Q: What is the target, and where does the binder sit on it?

A: It is a DUF3263 domain-containing protein from Rhodococcus, possibly just one domain. The site is a largely hydrophobic patch of helix and loop, with a few charged side chains. All structures and binding effects described here are computed predictions, not experimental findings.

Q: Here is the target sequence: MTEKLGDALIDFALRWAPFGGPNDDDLLVEFGMTSRTYYNRLARALRVRPPAEVGEDIHRALLALCYRPHTTSYESEPSHMT

And here is the starting minibinder, 65 residues long: MNPGEKISERRMRELERRMRELHRAPGGISTEKWRELLRLYFRLREATGEDAERLYREFRAIAAA

This is the structural model for those sequences.
């Protein structure tokens, strides 16, 4: 069951990757998931699969999508404001 | 295009529009063709100079096929 879900998450990401990934409404309708939950699960599904399965370039791009909405660039800002 | 220069944002949006049209087309697009366009698209986002021009032309040729 989890493998089937992982495949569905990846397939949906492939459809929307050029457009910045699926929007929140589509994710709620399709999976009953928030964007945060979707991308967390998508990242896990990608990392347990060989990159060659979808292609190394695509695999890397999909992982980058997973980090884009949930990884802020604030790591480059000072975390210690003293 | 100058060496080291990326494809313009306008041209990238054109490719995105073409992919959206193919995605919505009646009858759909084959998984193999879609993945080929995806690979070219993501390489284009990082490519510069003559490589970017070549990838752009290749994308358009495949999308039109």
């Amino acid at each position: 069951m989890t493998e089937k879900l992982g495949d569905a998450l990846i397939d949906f990401a492939l459809r929307w990757a050029p457009f910045g990934g699926p929007n929140d409404d589509d994710l709620l309708v399709e999976f009953g998931m928030t964007s945060r939950t979707y991308y967390n699960r998508l990242a896990r599904a990608l990392r347990v699969r060989p990159p060659a399965e979808v292609g190394e370039d695509i695999h890397r791009a999909l992982l980058a999508l997973c980090y884009r909405p949930h990884t802020t660039s604030y790591e480059s800002e000072p975390s210690h404001m003293t | 295009m100058n060496p080291g220069e990326k494809i313009s944002e306008r041209r990238m949006r054109e490719l995105e529009r073409r992919m959206r049209e193919l995605h919505r087309a009646p009858g759909g697009i084959s998984t193999e063709k879609w993945r080929e366009l995806l690979r070219l698209y993501f390489r284009l986002r990082e490519a510069t100079g003559e490589d970017a021009e070549r990838l752009y032309r290749e994308f358009r040729a495949i999308a039109a096929a």

Which parts meet?

A: The binder's first two helices face the target's helical stretch from Asp11 to Ala17, its loop residues Pro18 and Phe19, and a helical surface bearing Val54, Asp57, Ile58 and Ala61. Every edit is made on the parent, meaning the best binder so far.

Q: The first design has H23P and T31R. His23, in helix 1, rests against target Arg15 and Trp16, while Thr31, in helix 2, has no lasting target contact. Do these edits make it bind better?

A: Yes, predicted binding goes up greatly, and both are carried forward. Pro23 keeps only the contact with target Arg15, while Arg31 forms a salt bridge with target Asp11. That charge pair plausibly helps, though the edits are not tested separately.

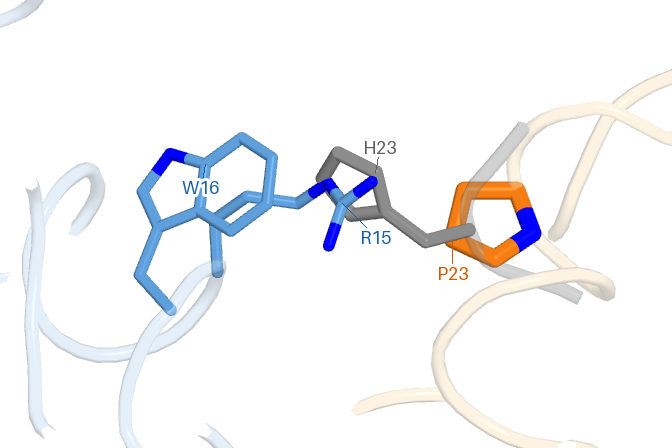
H23P beside target Arg15 and Trp16, with the old side chain gray, the new one orange and target residues blue. Each close-up shows one of several predicted models, with close polar atoms joined by dashes; only those that persist from model to model count as bonds in the text.

Q: Next come R31Q and L38I. Arg31 pairs with target Asp11, and Leu38, in helix 2, nestles against target Leu14, Pro18 and Ile58. Does the target get a stronger partner?

A: No, a far weaker one is predicted. Gln31 loses the salt bridge, and Ile38, branched closer to its backbone, misses target Pro18. Binder Arg24 also replaces Pro23 against target Arg15, bringing like charges together. Any of these could contribute.

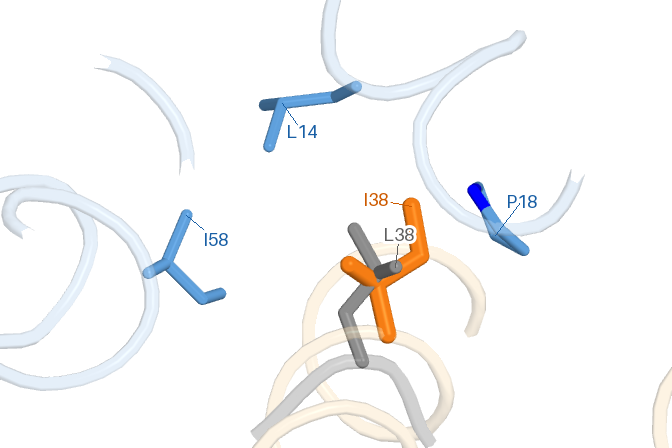
L38I with target Leu14, Pro18 and Ile58.

Q: L38W changes that same leucine, and R43H replaces a helix 2 arginine salt-bridged to target Asp57. Does this design sacrifice binding strength?

A: Yes, much of the predicted strength is sacrificed, and the binder has no reliable placement. Tryptophan may be too bulky for the leucine's spot, and the shorter, mostly neutral histidine is probably a poor partner for aspartate.

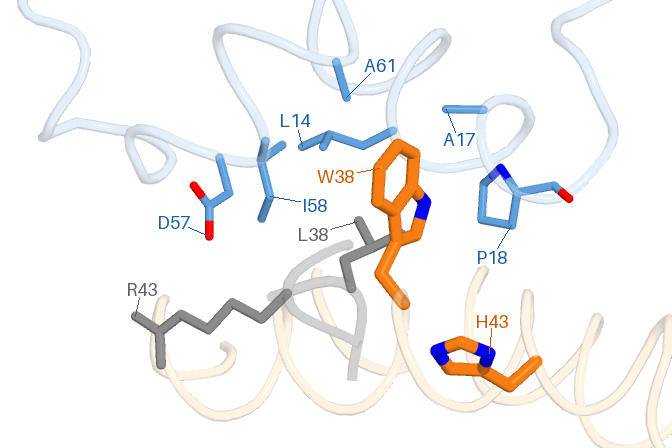
L38W and R43H with target Leu14, Pro18, Asp57 and Ile58.

Q: Binder Glu16, in helix 1, grazes target Pro18 and Phe19, while Phe42, in helix 2, covers target Ala17 and Ala61. Should E16L with F42V be avoided?

A: Yes, modelled binding drops sharply, leaving the new contacts uncertain. Small alanines leave room for a large ring, which valine probably cannot replace, although the edit at 16 may share the blame.

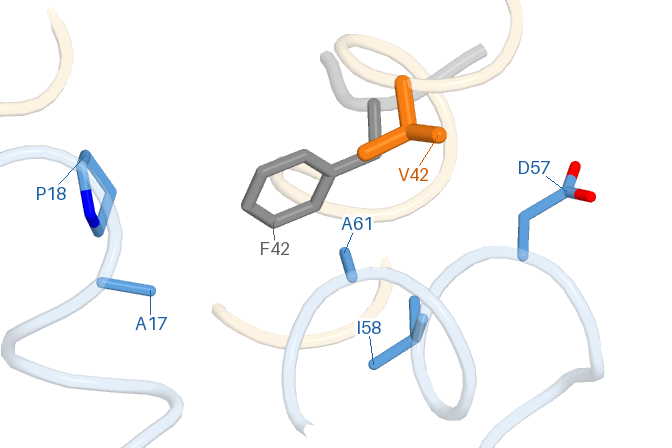
F42V with target Ala17, Pro18, Ile58 and Ala61.

Q: Trp34, in binder helix 2, hydrogen-bonds to the backbone of target Leu14 and leans on target Arg15. Does W34Y, with L38V at the leucine touching target Leu14, Pro18 and Ile58, weaken the interaction?

A: Yes, the computed interaction is much weaker, with no dependable bound arrangement. Tyrosine puts its hydrogen-bond donor elsewhere and valine is shorter than leucine, so both may fit less well around target Leu14.

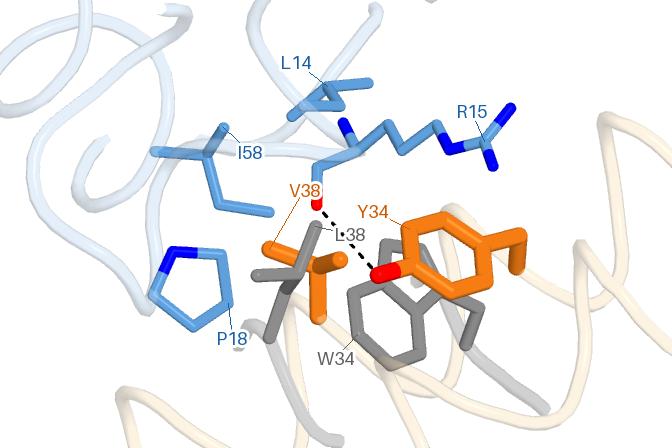
W34Y and L38V with target Leu14, Arg15, Pro18 and Ile58.

Q: Were the binder to carry only R43N, replacing the arginine paired with target Asp57, how would it fare?

A: It is predicted to do far worse than the parent. Asn43 hydrogen-bonds to target Asp57, but the salt bridge and packing are gone. This lone edit suggests that a short, neutral side chain cannot stand in for arginine's reach and charge.

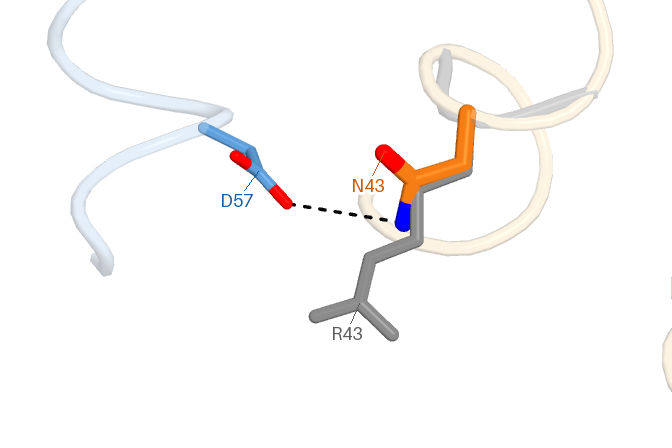
R43N with target Asp57, the old binder overlaid on the new pose.

Q: In helix 1, Met19 touches target Pro18, and Pro23 touches target Arg15. Do M19H and P23Q improve binding?

A: No, the design is expected to bind far worse, and its position is unresolved. Both edits put polar groups where nonpolar side chains lie against the target, which may spoil the packing.

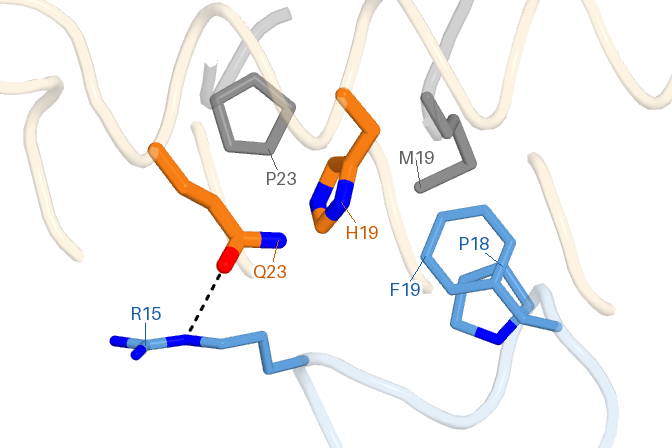
P23Q and M19H with target Arg15, Pro18 and Phe19.

Q: W34R replaces the tryptophan against target Leu14 and Arg15, and I62V trims a helix 3 residue with no regular target contact. Is this a stronger partner than the parent?

A: No, a much weaker one in the prediction, without trustworthy contacts. Losing the ring and putting a positive charge near target Arg15 seems the likelier cause, but an effect of Val62 cannot be excluded.

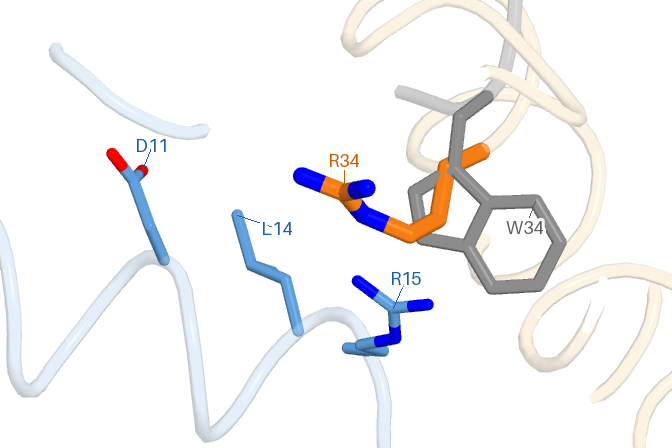
W34R with target Asp11, Leu14 and Arg15.

Q: W34L changes that tryptophan again, and R43K changes the partner of target Asp57. Is strength sacrificed?

A: Yes, predicted strength falls steeply, and no clear binding position emerges. Leucine's side chain cannot donate the tryptophan's hydrogen bond, and lysine lacks arginine's broad, flat tip. Keeping one position hydrophobic and the other positive is apparently not enough.

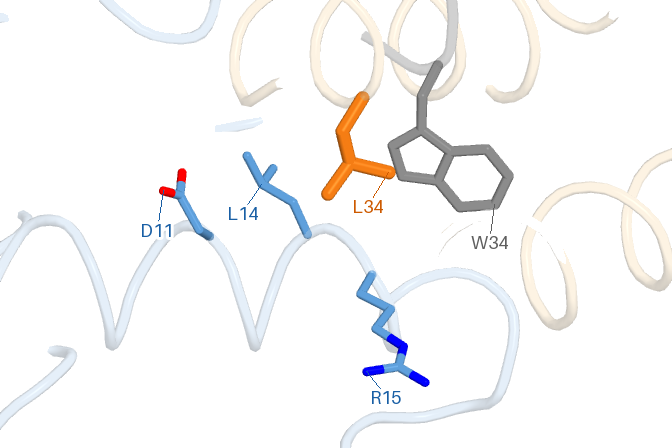
W34L with target Asp11, Leu14 and Arg15.

Q: Arg39, in helix 2, only brushes target Ile58, whereas Arg43 holds target Asp57. Should R39I with R43A be avoided?

A: Yes, computed binding drops a long way, and the binder cannot be placed with confidence. Alanine cannot form the salt bridge, which fits the result for R43N. The part played by Ile39 is unknown.

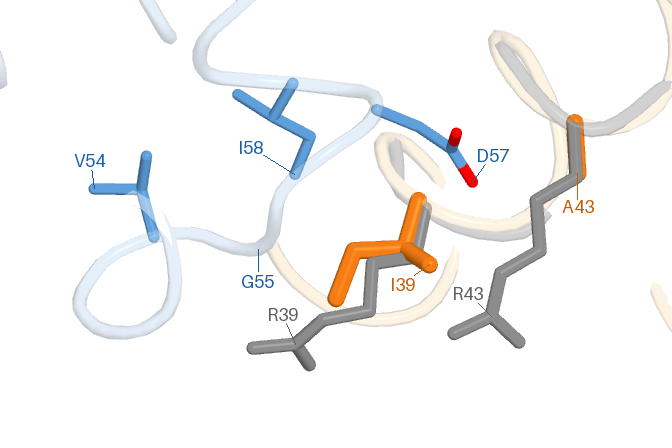
R39I and R43A with target Val54, Asp57 and Ile58, overlaid on the parent's pose.

Q: Binder Ile29 lies in a loop without a steady target partner, and Phe42 sits over target Ala17 and Ala61. Do I29L and F42N weaken the interaction?

A: Yes, the modelled interaction weakens greatly, and its geometry is uncertain. A small, polar asparagine probably suits the two alanines poorly, though the loop edit could also matter.

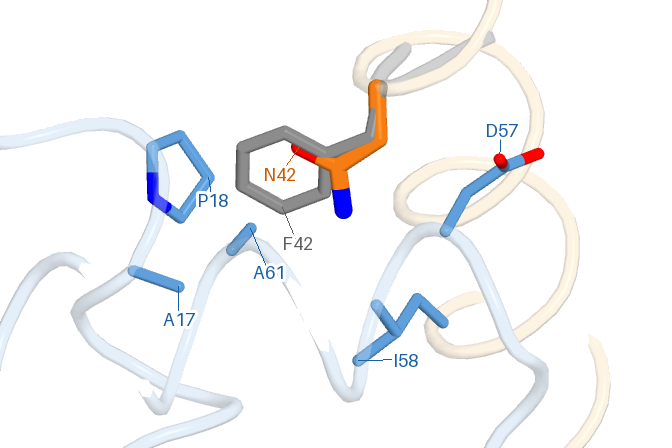
F42N with target Ala17, Ile58 and Ala61, overlaid on the parent's pose.

Q: Glu16 lightly touches target Pro18 and Phe19, as Arg39 does target Ile58. How would a design with E16F and R39Y fare?

A: Likely far worse than the parent, with no settled placement. The light original contacts do not explain so large a predicted loss.

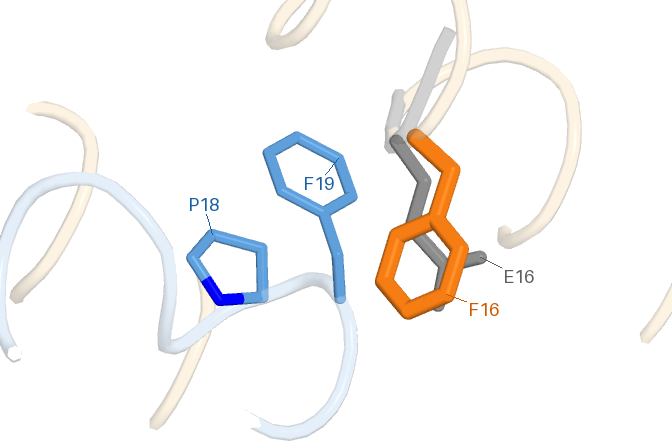
E16F with target Pro18 and Phe19, overlaid on the parent's pose.

Q: Arg60, in binder helix 3, makes no persistent target contact. Does R60K make it bind better?

A: No, predicted binding stays about the same, so the parent keeps Arg60. Lys60 has no steady contact either, and keeping the charge away from the interface presumably changes little.

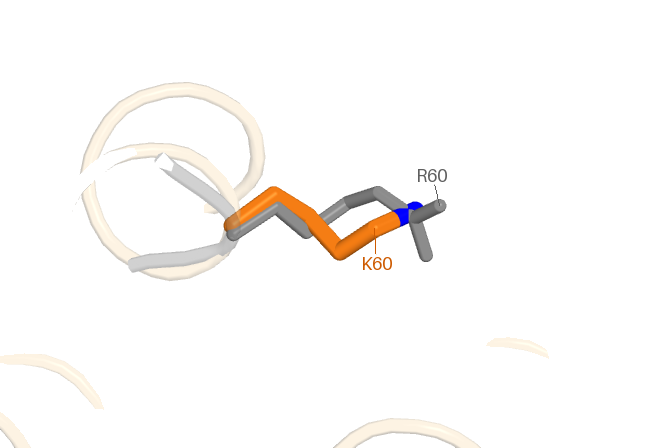
R60K, with no target residue near enough to draw.

Q: E16Q swaps the glutamate skimming target Pro18 and Phe19 for its neutral amide. Does that give the target a stronger partner?

A: Yes, a stronger partner is predicted, and it becomes the parent. Gln16 hydrogen-bonds to the backbone of target Pro18. The likely reason is that an amide can donate to a carbonyl oxygen, which a charged glutamate cannot.

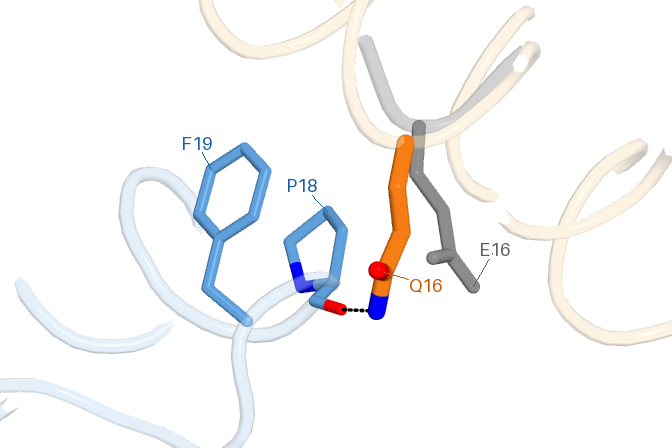
E16Q with target Pro18 and Phe19.

Q: Arg20, in helix 1, lies against target Phe19, and Leu38 still meets target Leu14, Pro18 and Ile58. Do R20E and L38Q cost binding strength?

A: Yes, the computed cost is large, and the new contacts cannot be read reliably. Glutamine probably sits badly among hydrophobic side chains, while glutamate may suit the face of an aromatic ring less well than arginine.

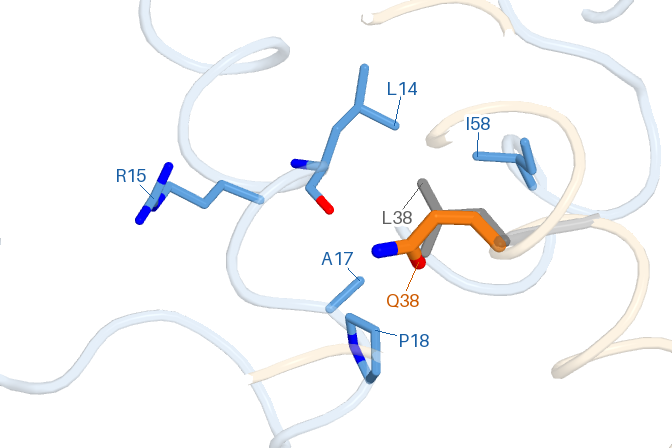
L38Q with target Leu14, Pro18 and Ile58, overlaid on the parent's pose.

Q: Binder Met19 now touches target Pro18 and Phe19, and Phe42 remains on target Ala17 and Ala61. Should M19E with F42W be avoided?

A: Yes, expected binding falls heavily, with no convincing bound position. Glutamate may bury a charge against a nonpolar loop, and tryptophan may overfill the space above the alanines. Either could be responsible.

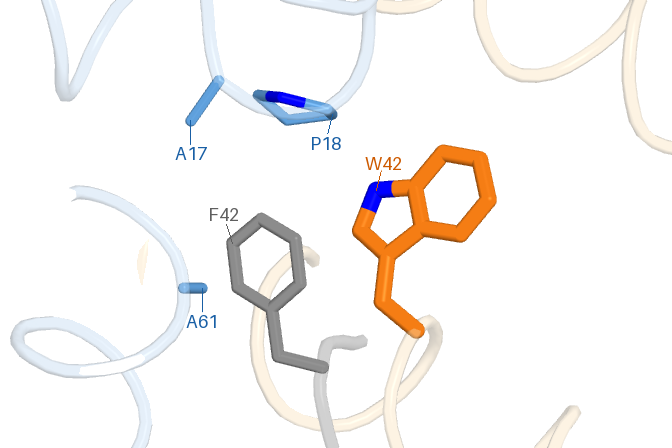
F42W with target Ala17, Pro18 and Ala61, overlaid on the parent's pose.

Q: Does R20S alone, shortening the side chain against target Phe19, weaken the interaction?

A: Yes, it is predicted to weaken it. Ser20 still touches target Phe19, and binder Arg24 comes to rest on target Arg15. Serine probably covers less of the ring and, like glutamate, offers it no positive charge.

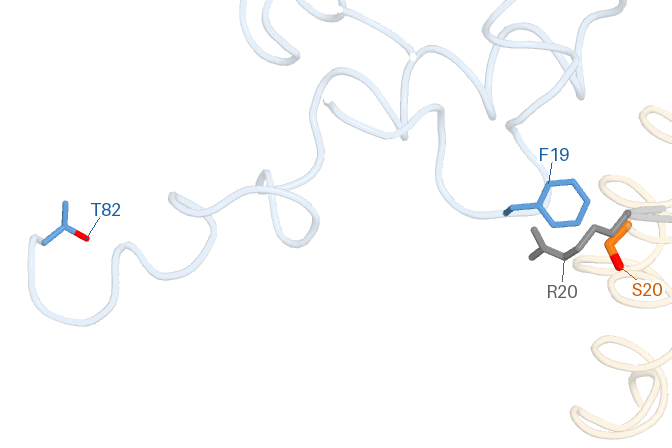
R20S with target Phe19 and Thr82.

Q: Gln16 hydrogen-bonds to target Pro18, and Arg35, in helix 2, rests on target Leu14. Were the binder to carry Q16R and R35L, how would it fare?

A: Better than the parent, by prediction, so both edits are kept. Arg16 gives up the hydrogen bond but lies along target Pro18 and Phe19. Leu35 touches target Leu14 and Ile58, and binder Phe42 also reaches that isoleucine. Broader hydrophobic packing may explain the gain, though neither edit can take sole credit.

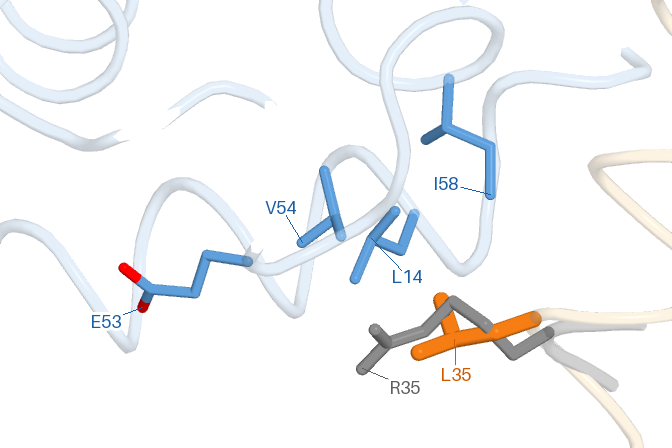
R35L with target Leu14, Glu53, Val54 and Ile58.

Q: P23L replaces the proline on target Arg15, and L38T the leucine on target Leu14, Pro18 and Ile58. Does binding improve?

A: No, modelled binding is far worse. Leu23 keeps target Arg15, and both it and binder Trp34 gain target Phe19. However, Thr38 retains only target Ile58, which binder Leu35 and Phe42 no longer touch. The added contacts apparently cannot offset a loosened hydrophobic centre.

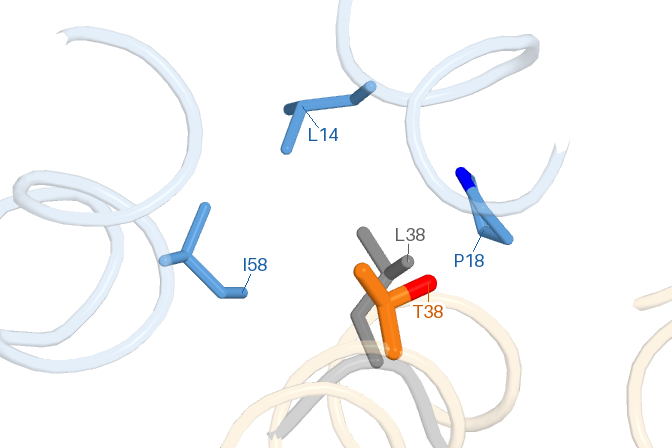
L38T with target Leu14, Pro18 and Ile58.

Q: Which design is best overall?

A: The one carrying E16R, H23P, T31R and R35L relative to the start. It is predicted to bind far better than the starting design, with a confidently modelled interface.

Its sequence is: MNPGEKISERRMRELRRRMRELPRAPGGISREKWLELLRLYFRLREATGEDAERLYREFRAIAAA

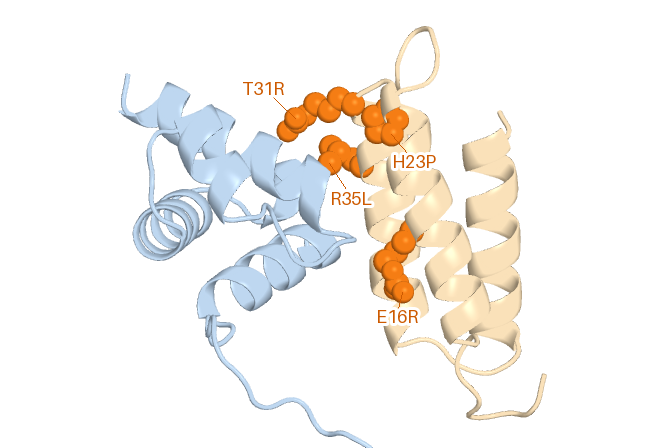
The whole final complex, with the target pale blue, the binder pale orange and side chains that differ from the start as orange spheres.

Q: What does this target want from a binder?

A: The predictions favor a hydrophobic face on helix 2: Leu35 and Leu38 against target Leu14 and Ile58, Leu38 and Tyr41 on target Pro18, and Phe42 over target Ala17, Ile58 and Ala61. Binder Trp34 adds a hydrogen bond to the target backbone, and Arg31 and Arg43 flank this face, pairing with target Asp11 and Asp57. On helix 1, they favor the long side chains of Arg16, Met19 and Arg20 around target Pro18 and Phe19, with Pro23 beside target Arg15.

The clearest things to avoid are short, neutral replacements for binder Arg43 or Arg20. Every design replacing Met19, Trp34, Leu38 or Phe42 also fares far worse. Those edits always come paired with another, so the evidence is less direct, but the predictions favor preserving the shape of these side chains as well as their hydrophobic character.